# What helps a nanobody hold a TusA-family protein

The target is a sulfurtransferase TusA family protein from Wenzhouxiangella, possibly a single domain of it.

Target: MKTPPGSPANTDPEFDRQLDVRGQDCPVPALQARRCLDAMTAGQVLEVLATDPLAELDLQILCERLGHELLAARERAGELAIRIRVSGSRRAGAG

Starting nanobody: DVQLQASGGGSVQAGGSLRLSCVASQNIDFFAVMGWYRQVPGSQRERVALIGSRGSLYAGSVEGRFTISRDNAKNSIYLQMNNLKPEDSAVYYCRAFRGREYWGQGTQVTVSS

Everything below, structures and effects on binding alike, is a model's prediction; nothing has been measured in a laboratory.

## S53I/S56T/F97L

What happens when the nanobody, numbered straight along its chain, takes S53I and S56T in CDR2 and F97L in CDR3? The starting design has no dependable modelled arrangement, so what Ser53, Ser56 and Phe97 touch is unknown.

The candidate is expected to help, and becomes the working design. Ile53 now packs against the target's Ala73, Arg74, Glu75 and Leu80, and its backbone hydrogen-bonds to target Glu56. Leu97 packs on target Leu70, while Thr56 only grazes Leu54 and Leu57. Nonpolar Ile53 probably suits Ala73 and Leu80 better than serine, though the three substitutions are not separated.

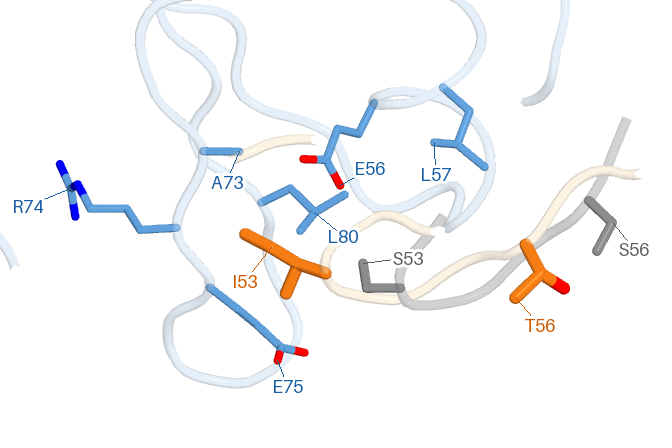
S53I and S56T, with the old side chains gray, the new ones orange and target residues Glu56, Leu57, Ala73, Arg74, Glu75 and Leu80 blue. Dashes in these pictures mark polar contacts in a single prediction; the description keeps to bonds found in a majority of the models.

## V33G

Could CDR1 do with less side chain? Val33 packs on the target's Glu56, Leu57 and Gln60, and V33G removes that contact surface.

This single substitution is expected to help greatly, and it is carried forward. Gly33 merely skims Gln60, but contacts appear elsewhere: binder Tyr37 packs on target Glu64, the backbone of Arg54 bonds to Glu56, and Gly99 pairs backbone to backbone with Leu70. Leu50 loses its packing on target Leu57, and the Arg54 side chain its bond to the backbone of Gly78. The smaller residue may let the rest of the nanobody settle better.

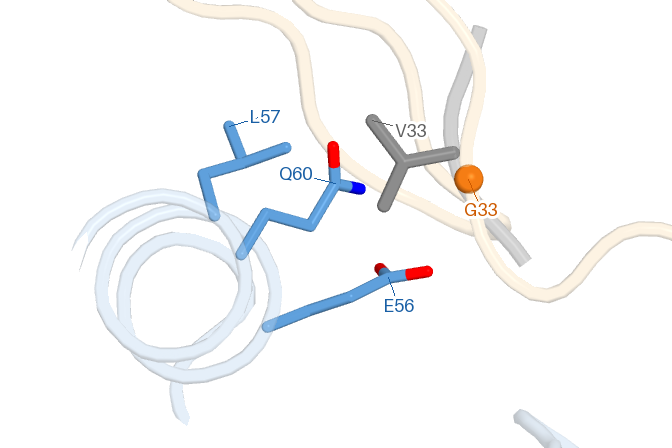
V33G beside target residues Glu56, Leu57 and Gln60.

## G55L

Would a large nonpolar side chain at the tip of CDR2 find a place? Gly55 lightly touches the target's Pro53, Glu56 and Leu57, and G55L puts leucine there.

The substitution is expected to hurt badly, so glycine stays. The model no longer finds a dependable arrangement, leaving no new contacts to read. Leucine's bulk may be the problem, but the contacts cannot confirm it.

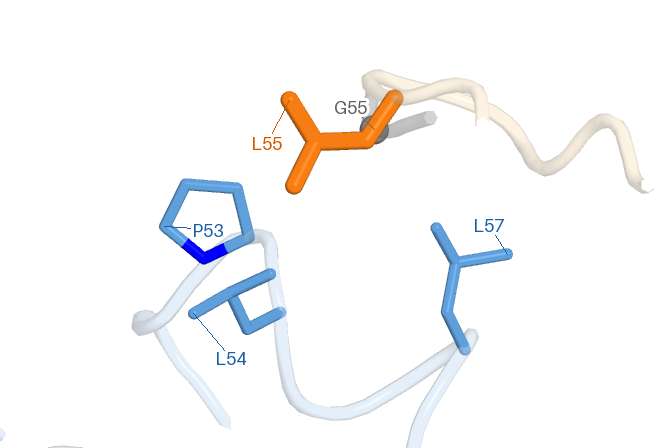
G55L beside target residues Pro53, Leu54 and Leu57.

## A32G/I53S/T56S

How much do three small-to-middling side chains matter together? Ala32 packs on target Leu70 and Ala72. Ile53 packs on Glu56, Ala73, Arg74, Glu75 and Leu80 and bonds to Glu56 through its backbone; Thr56 brushes Leu54 and Leu57. The candidate trims them with A32G, I53S and T56S.

It is expected to hurt badly, and the working design is unchanged. No reliable placement emerges. Loss of nonpolar surface is a likely contributor, but the blame cannot be divided among the three.

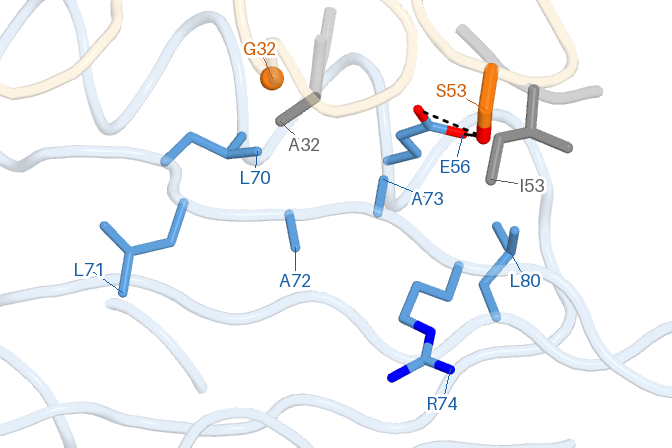
I53S and A32G beside target residues Glu56, Leu70, Leu71, Ala72, Ala73, Arg74 and Leu80.

## L50F/G52R

Can CDR2 carry larger side chains over the target's helices? Leu50 packs on target Ile61, and Gly52 lightly meets Glu56, Leu57 and Gln60. L50F brings an aromatic ring, G52R a long positive chain.

Together they are expected to hurt badly, and both are dropped. The modelled complex is too uncertain to show what Phe50 or Arg52 would touch. Both are bulkier than what they replace, which may be hard to accommodate, but neither is tested alone.

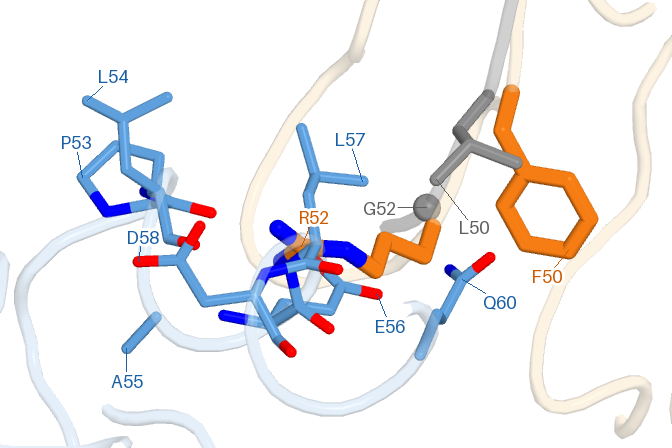
G52R and L50F, laid onto the earlier design's pose, with target residues Pro53, Leu54, Ala55, Glu56, Leu57, Asp58 and Gln60.

## I51H/R54E

What if a positive charge in CDR2 turns negative? Arg54 forms a salt bridge with target Glu75, packs on Pro53, Glu75 and Leu80, and hydrogen-bonds to the backbone of Thr51; its own backbone bonds to Glu56. Ile51 barely reaches Leu57 and Gln60. The candidate combines R54E with I51H.

The pair is expected to hurt badly, and Ile51 and Arg54 remain. No trustworthy pose is found. Glu54 would set a negative charge near the target's negative Glu75, a plausible reason, although I51H may share the blame.

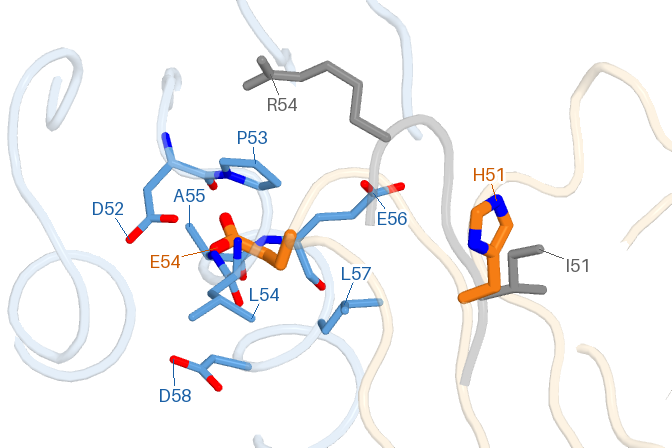
R54E and I51H, laid onto the earlier design's pose, with target residues Asp52, Pro53, Leu54, Ala55, Glu56, Leu57 and Asp58.

## A32I/G33V/I53S

Can nonpolar bulk in CDR1 make up for losing it in CDR2? Ala32 packs on target Leu70 and Ala72, Gly33 grazes Gln60, and Ile53 covers Glu56, Ala73, Arg74, Glu75 and Leu80. The candidate joins A32I and G33V with I53S.

It is expected to hurt badly and is set aside. Here the contacts are visible: Ile32 reaches Glu56, Leu70, Leu71, Ala72 and Ala73, and Val33 packs on Leu57 and Gln60. Ser53 keeps its backbone bond to Glu56 and adds another hydrogen bond there, but its packing is gone, as is the Arg54 backbone bond. Added contact in CDR1 does not seem to compensate.

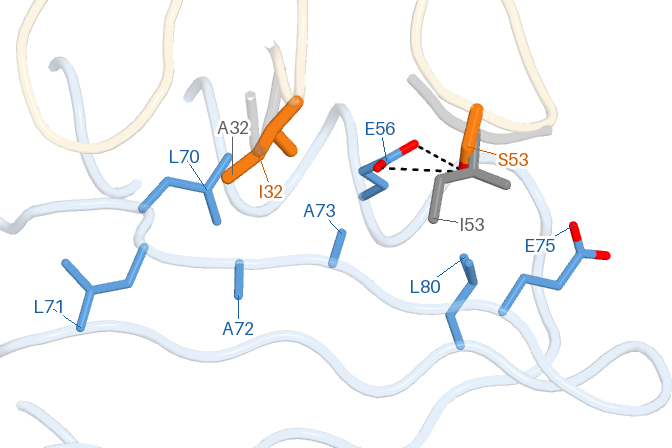
A32I and I53S beside target residues Glu56, Leu70, Leu71, Ala72, Ala73, Glu75 and Leu80.

## R54L/R95H

Do the arginines matter for their charge or just their reach? Arg54 pairs with target Glu75 and also packs on Pro53 and Leu80; Arg95, in CDR3, forms a salt bridge with target Glu64. R54L keeps some size without charge, and R95H brings a smaller ring.

The candidate is expected to hurt badly, so both arginines stay. Leu54 still packs on Pro53, Glu75, Gly78 and Leu80, but without a salt bridge; His95 only brushes Gln60 and Glu64. Binder Leu50 gains target Leu57, while Tyr37 loses Glu64, Ala32 loses Ala72 and the Gly99 backbone pairing disappears. Lost charge pairing is a reasonable explanation, shared between two sites.

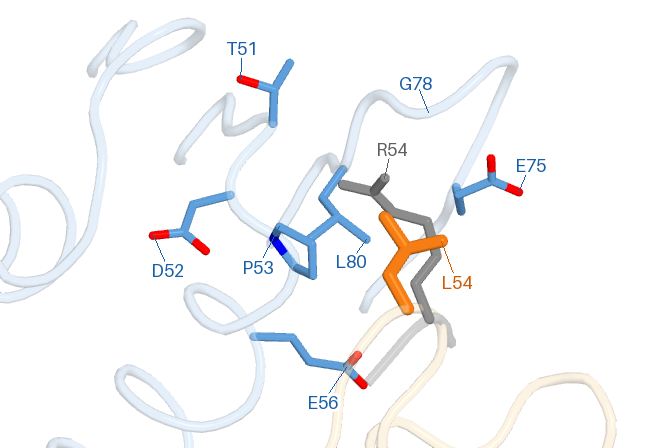
R54L beside target residues Thr51, Asp52, Pro53, Glu56, Glu75, Gly78 and Leu80.

## L97A/G99S

How does CDR3 fare with a smaller residue at 97 and a slightly larger one at 99? Leu97 packs on target Leu70, and Gly99 pairs with Leu70 backbone to backbone. The substitutions are L97A and G99S.

The candidate is expected to hurt, though less severely than the previous one, and is not kept. Ala97 barely meets Leu70 and Leu71, while Ser99 shifts the backbone pairing to Leu71. Gly33 gains a backbone bond to Glu56, but binder Leu57 loses Ile61 and Ile53 loses its packing on Glu56. Alanine's smaller nonpolar surface may explain part of this.

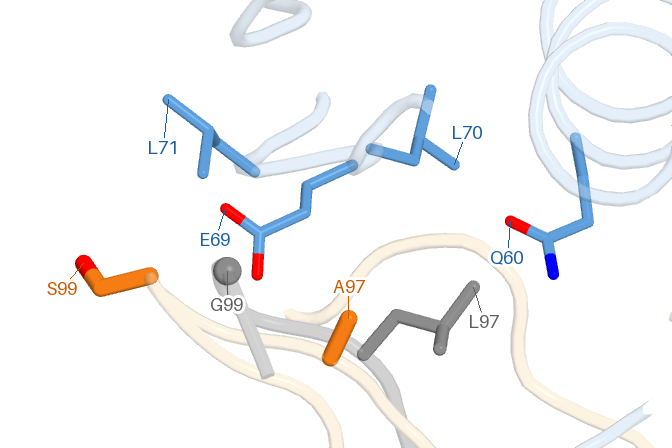
G99S and L97A beside target residues Gln60, Glu69, Leu70 and Leu71.

## G52D/G99N

Do two glycines tolerate polar side chains? Gly52 sits lightly against target Glu56, Leu57 and Gln60, and Gly99 holds the backbone pairing with Leu70. The candidate makes G52D and G99N.

It is expected to hurt badly; both glycines are retained. The modelled interface is not dependable enough to show any replacement contacts. Asp52 would bring negative charge towards Glu56, a possible reason, but the effect of Asn99 cannot be separated.

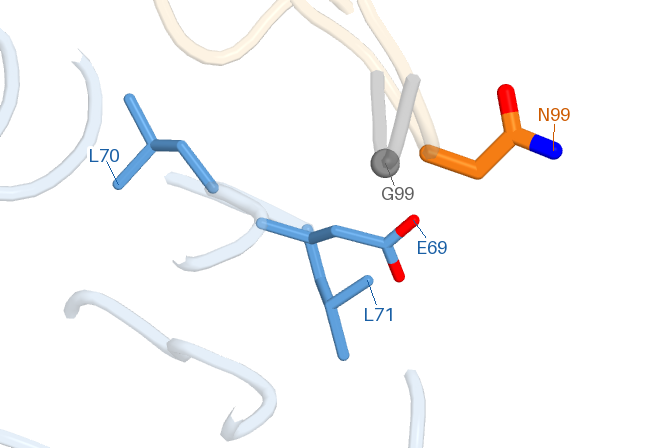
G99N, laid onto the earlier design's pose, with target residues Glu69, Leu70 and Leu71.

## L50I/G55N

Is a change of shape at 50, plus a polar group at 55, acceptable? Leu50 packs on target Ile61, and Gly55 lightly touches Pro53, Glu56 and Leu57. L50I keeps the side chain nonpolar; G55N adds an amide.

The pair is expected to hurt badly, and neither is adopted. Ile50 actually packs more widely, on Leu57, Gln60 and Ile61, and Asn55 packs on Leu57. Yet Ile53 loses Leu80, and the backbone bonds from Arg54 to Glu56 and from Gly99 to Leu70 vanish. Those losses may outweigh the local gains.

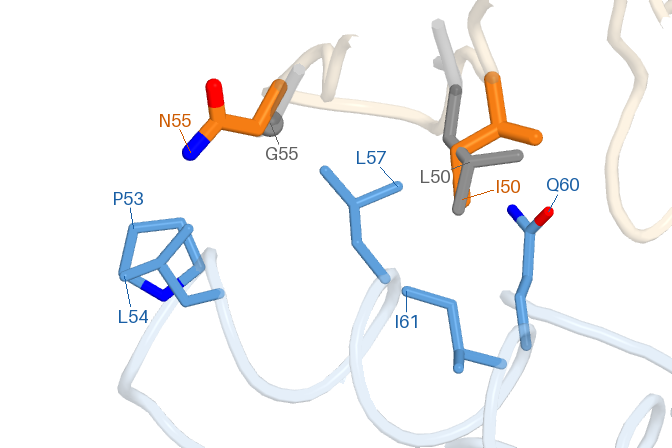
L50I and G55N beside target residues Pro53, Leu54, Leu57, Gln60 and Ile61.

## A32I/I53S/L97F

Would an aromatic ring in CDR3 sit well with altered CDR1 and CDR2? Leu97 packs on target Leu70, Ala32 on Leu70 and Ala72, and Ile53 on the strand residues Ala73 to Glu75. The candidate is A32I, I53S and L97F.

It is expected to hurt badly, and the working design stands. No dependable pose supports a contact-by-contact account. Serine's loss of nonpolar surface at 53 is again a likely factor, but Phe97 cannot be judged separately.

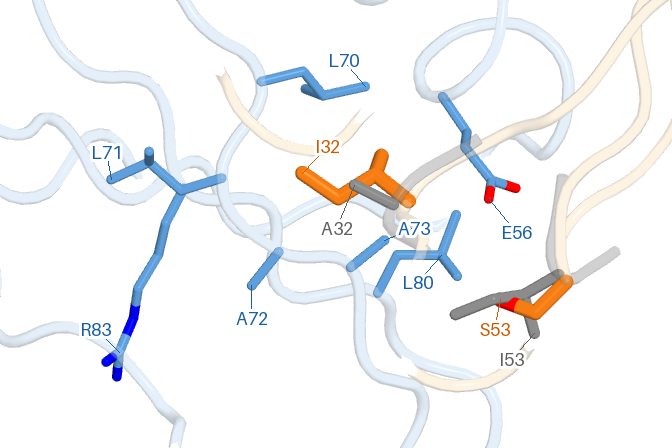
A32I and I53S, laid onto the earlier design's pose, with target residues Glu56, Leu70, Leu71, Ala72, Ala73, Leu80 and Arg83.

## A32I/I53S/L57A

What does the binder's own Leu57 contribute? It packs on target Leu57 and Ile61. L57A shrinks it, alongside A32I, which enlarges a residue packed on Leu70 and Ala72, and I53S, which replaces the side chain packed along Ala73 to Glu75.

The combination is expected to hurt badly and is rejected. The new side chains have no reliable modelled position. Less nonpolar surface at 53 and 57 fits the result, but cannot be credited to either alone.

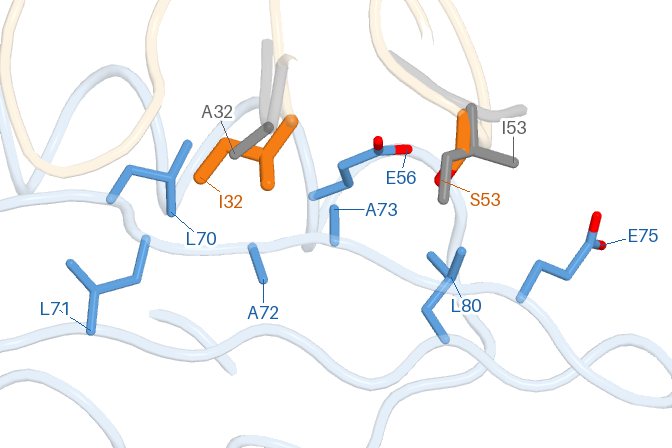
A32I and I53S, laid onto the earlier design's pose, with target residues Glu56, Leu70, Leu71, Ala72, Ala73, Glu75 and Leu80.

## A32Y/L50N/G52N

Can larger or more polar groups take over the centre? Ala32 packs on target Leu70 and Ala72, Leu50 on Ile61, and Gly52 brushes Glu56, Leu57 and Gln60. The candidate carries A32Y, L50N and G52N.

It is expected to hurt badly, leaving all three original residues in place. The prediction offers no settled interface, so the contacts do not reveal which substitution does the damage.

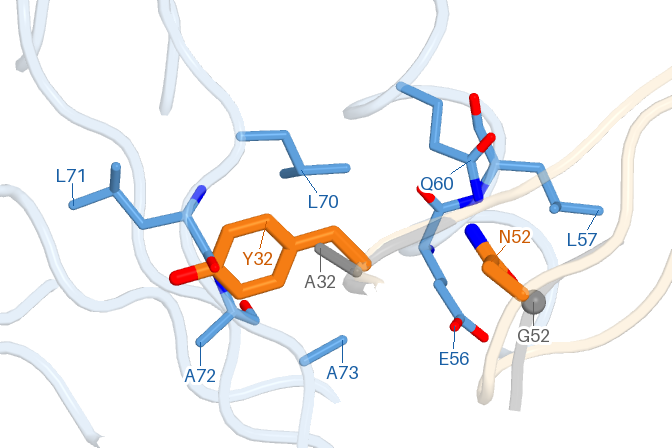
A32Y and G52N, laid onto the earlier design's pose, with target residues Glu56, Leu57, Gln60, Leu70, Leu71, Ala72 and Ala73.

## G52A

Is there room for just one methyl group at 52? Gly52 lightly touches target Glu56, Leu57 and Gln60, and G52A is the only substitution.

Even this is expected to hurt badly, and Gly52 stays. No dependable arrangement remains to show why. Since alanine adds so little, tight space or a need for glycine's flexibility is plausible.

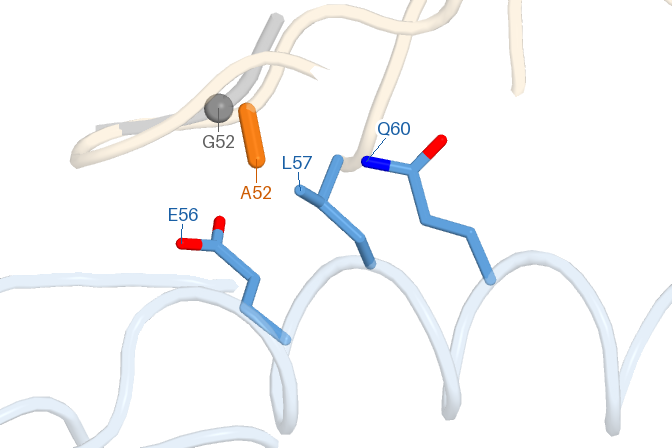
G52A beside target residues Glu56, Leu57 and Gln60.

## I28L/G55T

What about a modest, partly polar side chain at 55? Gly55 only grazes target Pro53, Glu56 and Leu57. G55T is joined by I28L in CDR1, where Ile28 has no steady contact with the target.

The candidate is expected to help, and becomes the working design. Thr55 packs on Pro53, Leu54 and Leu57. Binder Leu50 gains Leu57 and Gln60, and Glu101 forms a salt bridge with target Arg91, though the Arg54 backbone bond to Glu56 is lost. Leu28 still touches nothing steadily, so threonine's added contact is the likelier source of the gain, though this is not isolated.

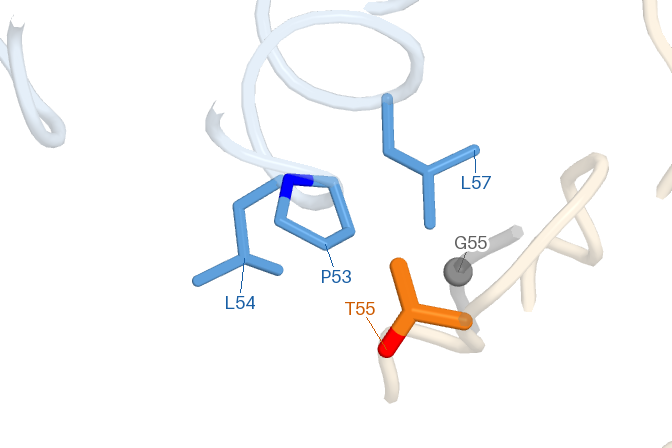
G55T beside target residues Pro53, Leu54 and Leu57.

## The best design

This last working design is the best overall, and is expected to help greatly compared with the start. It carries I28L, V33G, S53I, G55T, S56T and F97L.

Final nanobody: DVQLQASGGGSVQAGGSLRLSCVASQNLDFFAGMGWYRQVPGSQRERVALIGIRTTLYAGSVEGRFTISRDNAKNSIYLQMNNLKPEDSAVYYCRALRGREYWGQGTQVTVSS

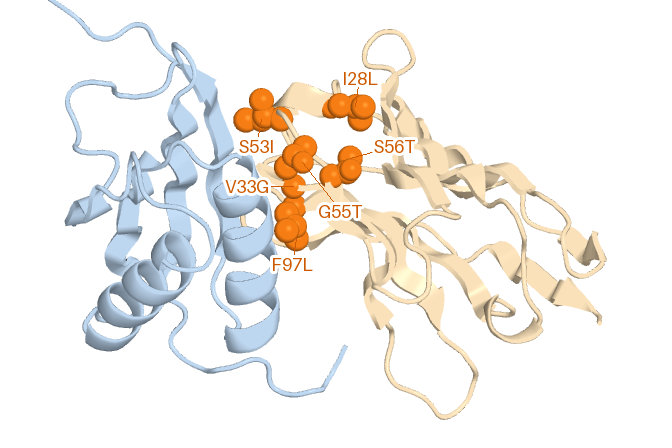
The whole final complex, with the target pale blue, the binder pale orange and the side chains that differ from the start as orange spheres.

## What this target wants from a binder

The predictions favor a nonpolar CDR2 core over the target's helices and neighbouring strand. Leu50 and Leu57 pack around target Leu57 and Ile61, while Ile53 packs along Ala73 to Glu75. Every candidate with Ser53 in place of Ile53 does badly, though always alongside other substitutions. In CDR3, Leu97 suits Leu70; alanine and phenylalanine there both appear only in losing combinations.

Charge should complement the target. Arg54 faces Glu75, Arg95 and framework Arg47 face Glu64, and Glu101 faces Arg91. The predictions disfavor losing or reversing charge at 54, with the caveat that a second position changes each time. Arg95 also lies near the target's positive Arg91, so more positive charge there deserves caution.

Small residues matter too. Gly33 is strongly favored over valine, and Gly52 over even alanine, each shown by a single substitution. Gly99 is best kept for its backbone pairing with Leu70, and Ala32 for its fit against Leu70 and Ala72, though neither is tested alone. At 55, threonine looks promising, whereas leucine alone is strongly disfavored: filling a gap helps only when the side chain suits it.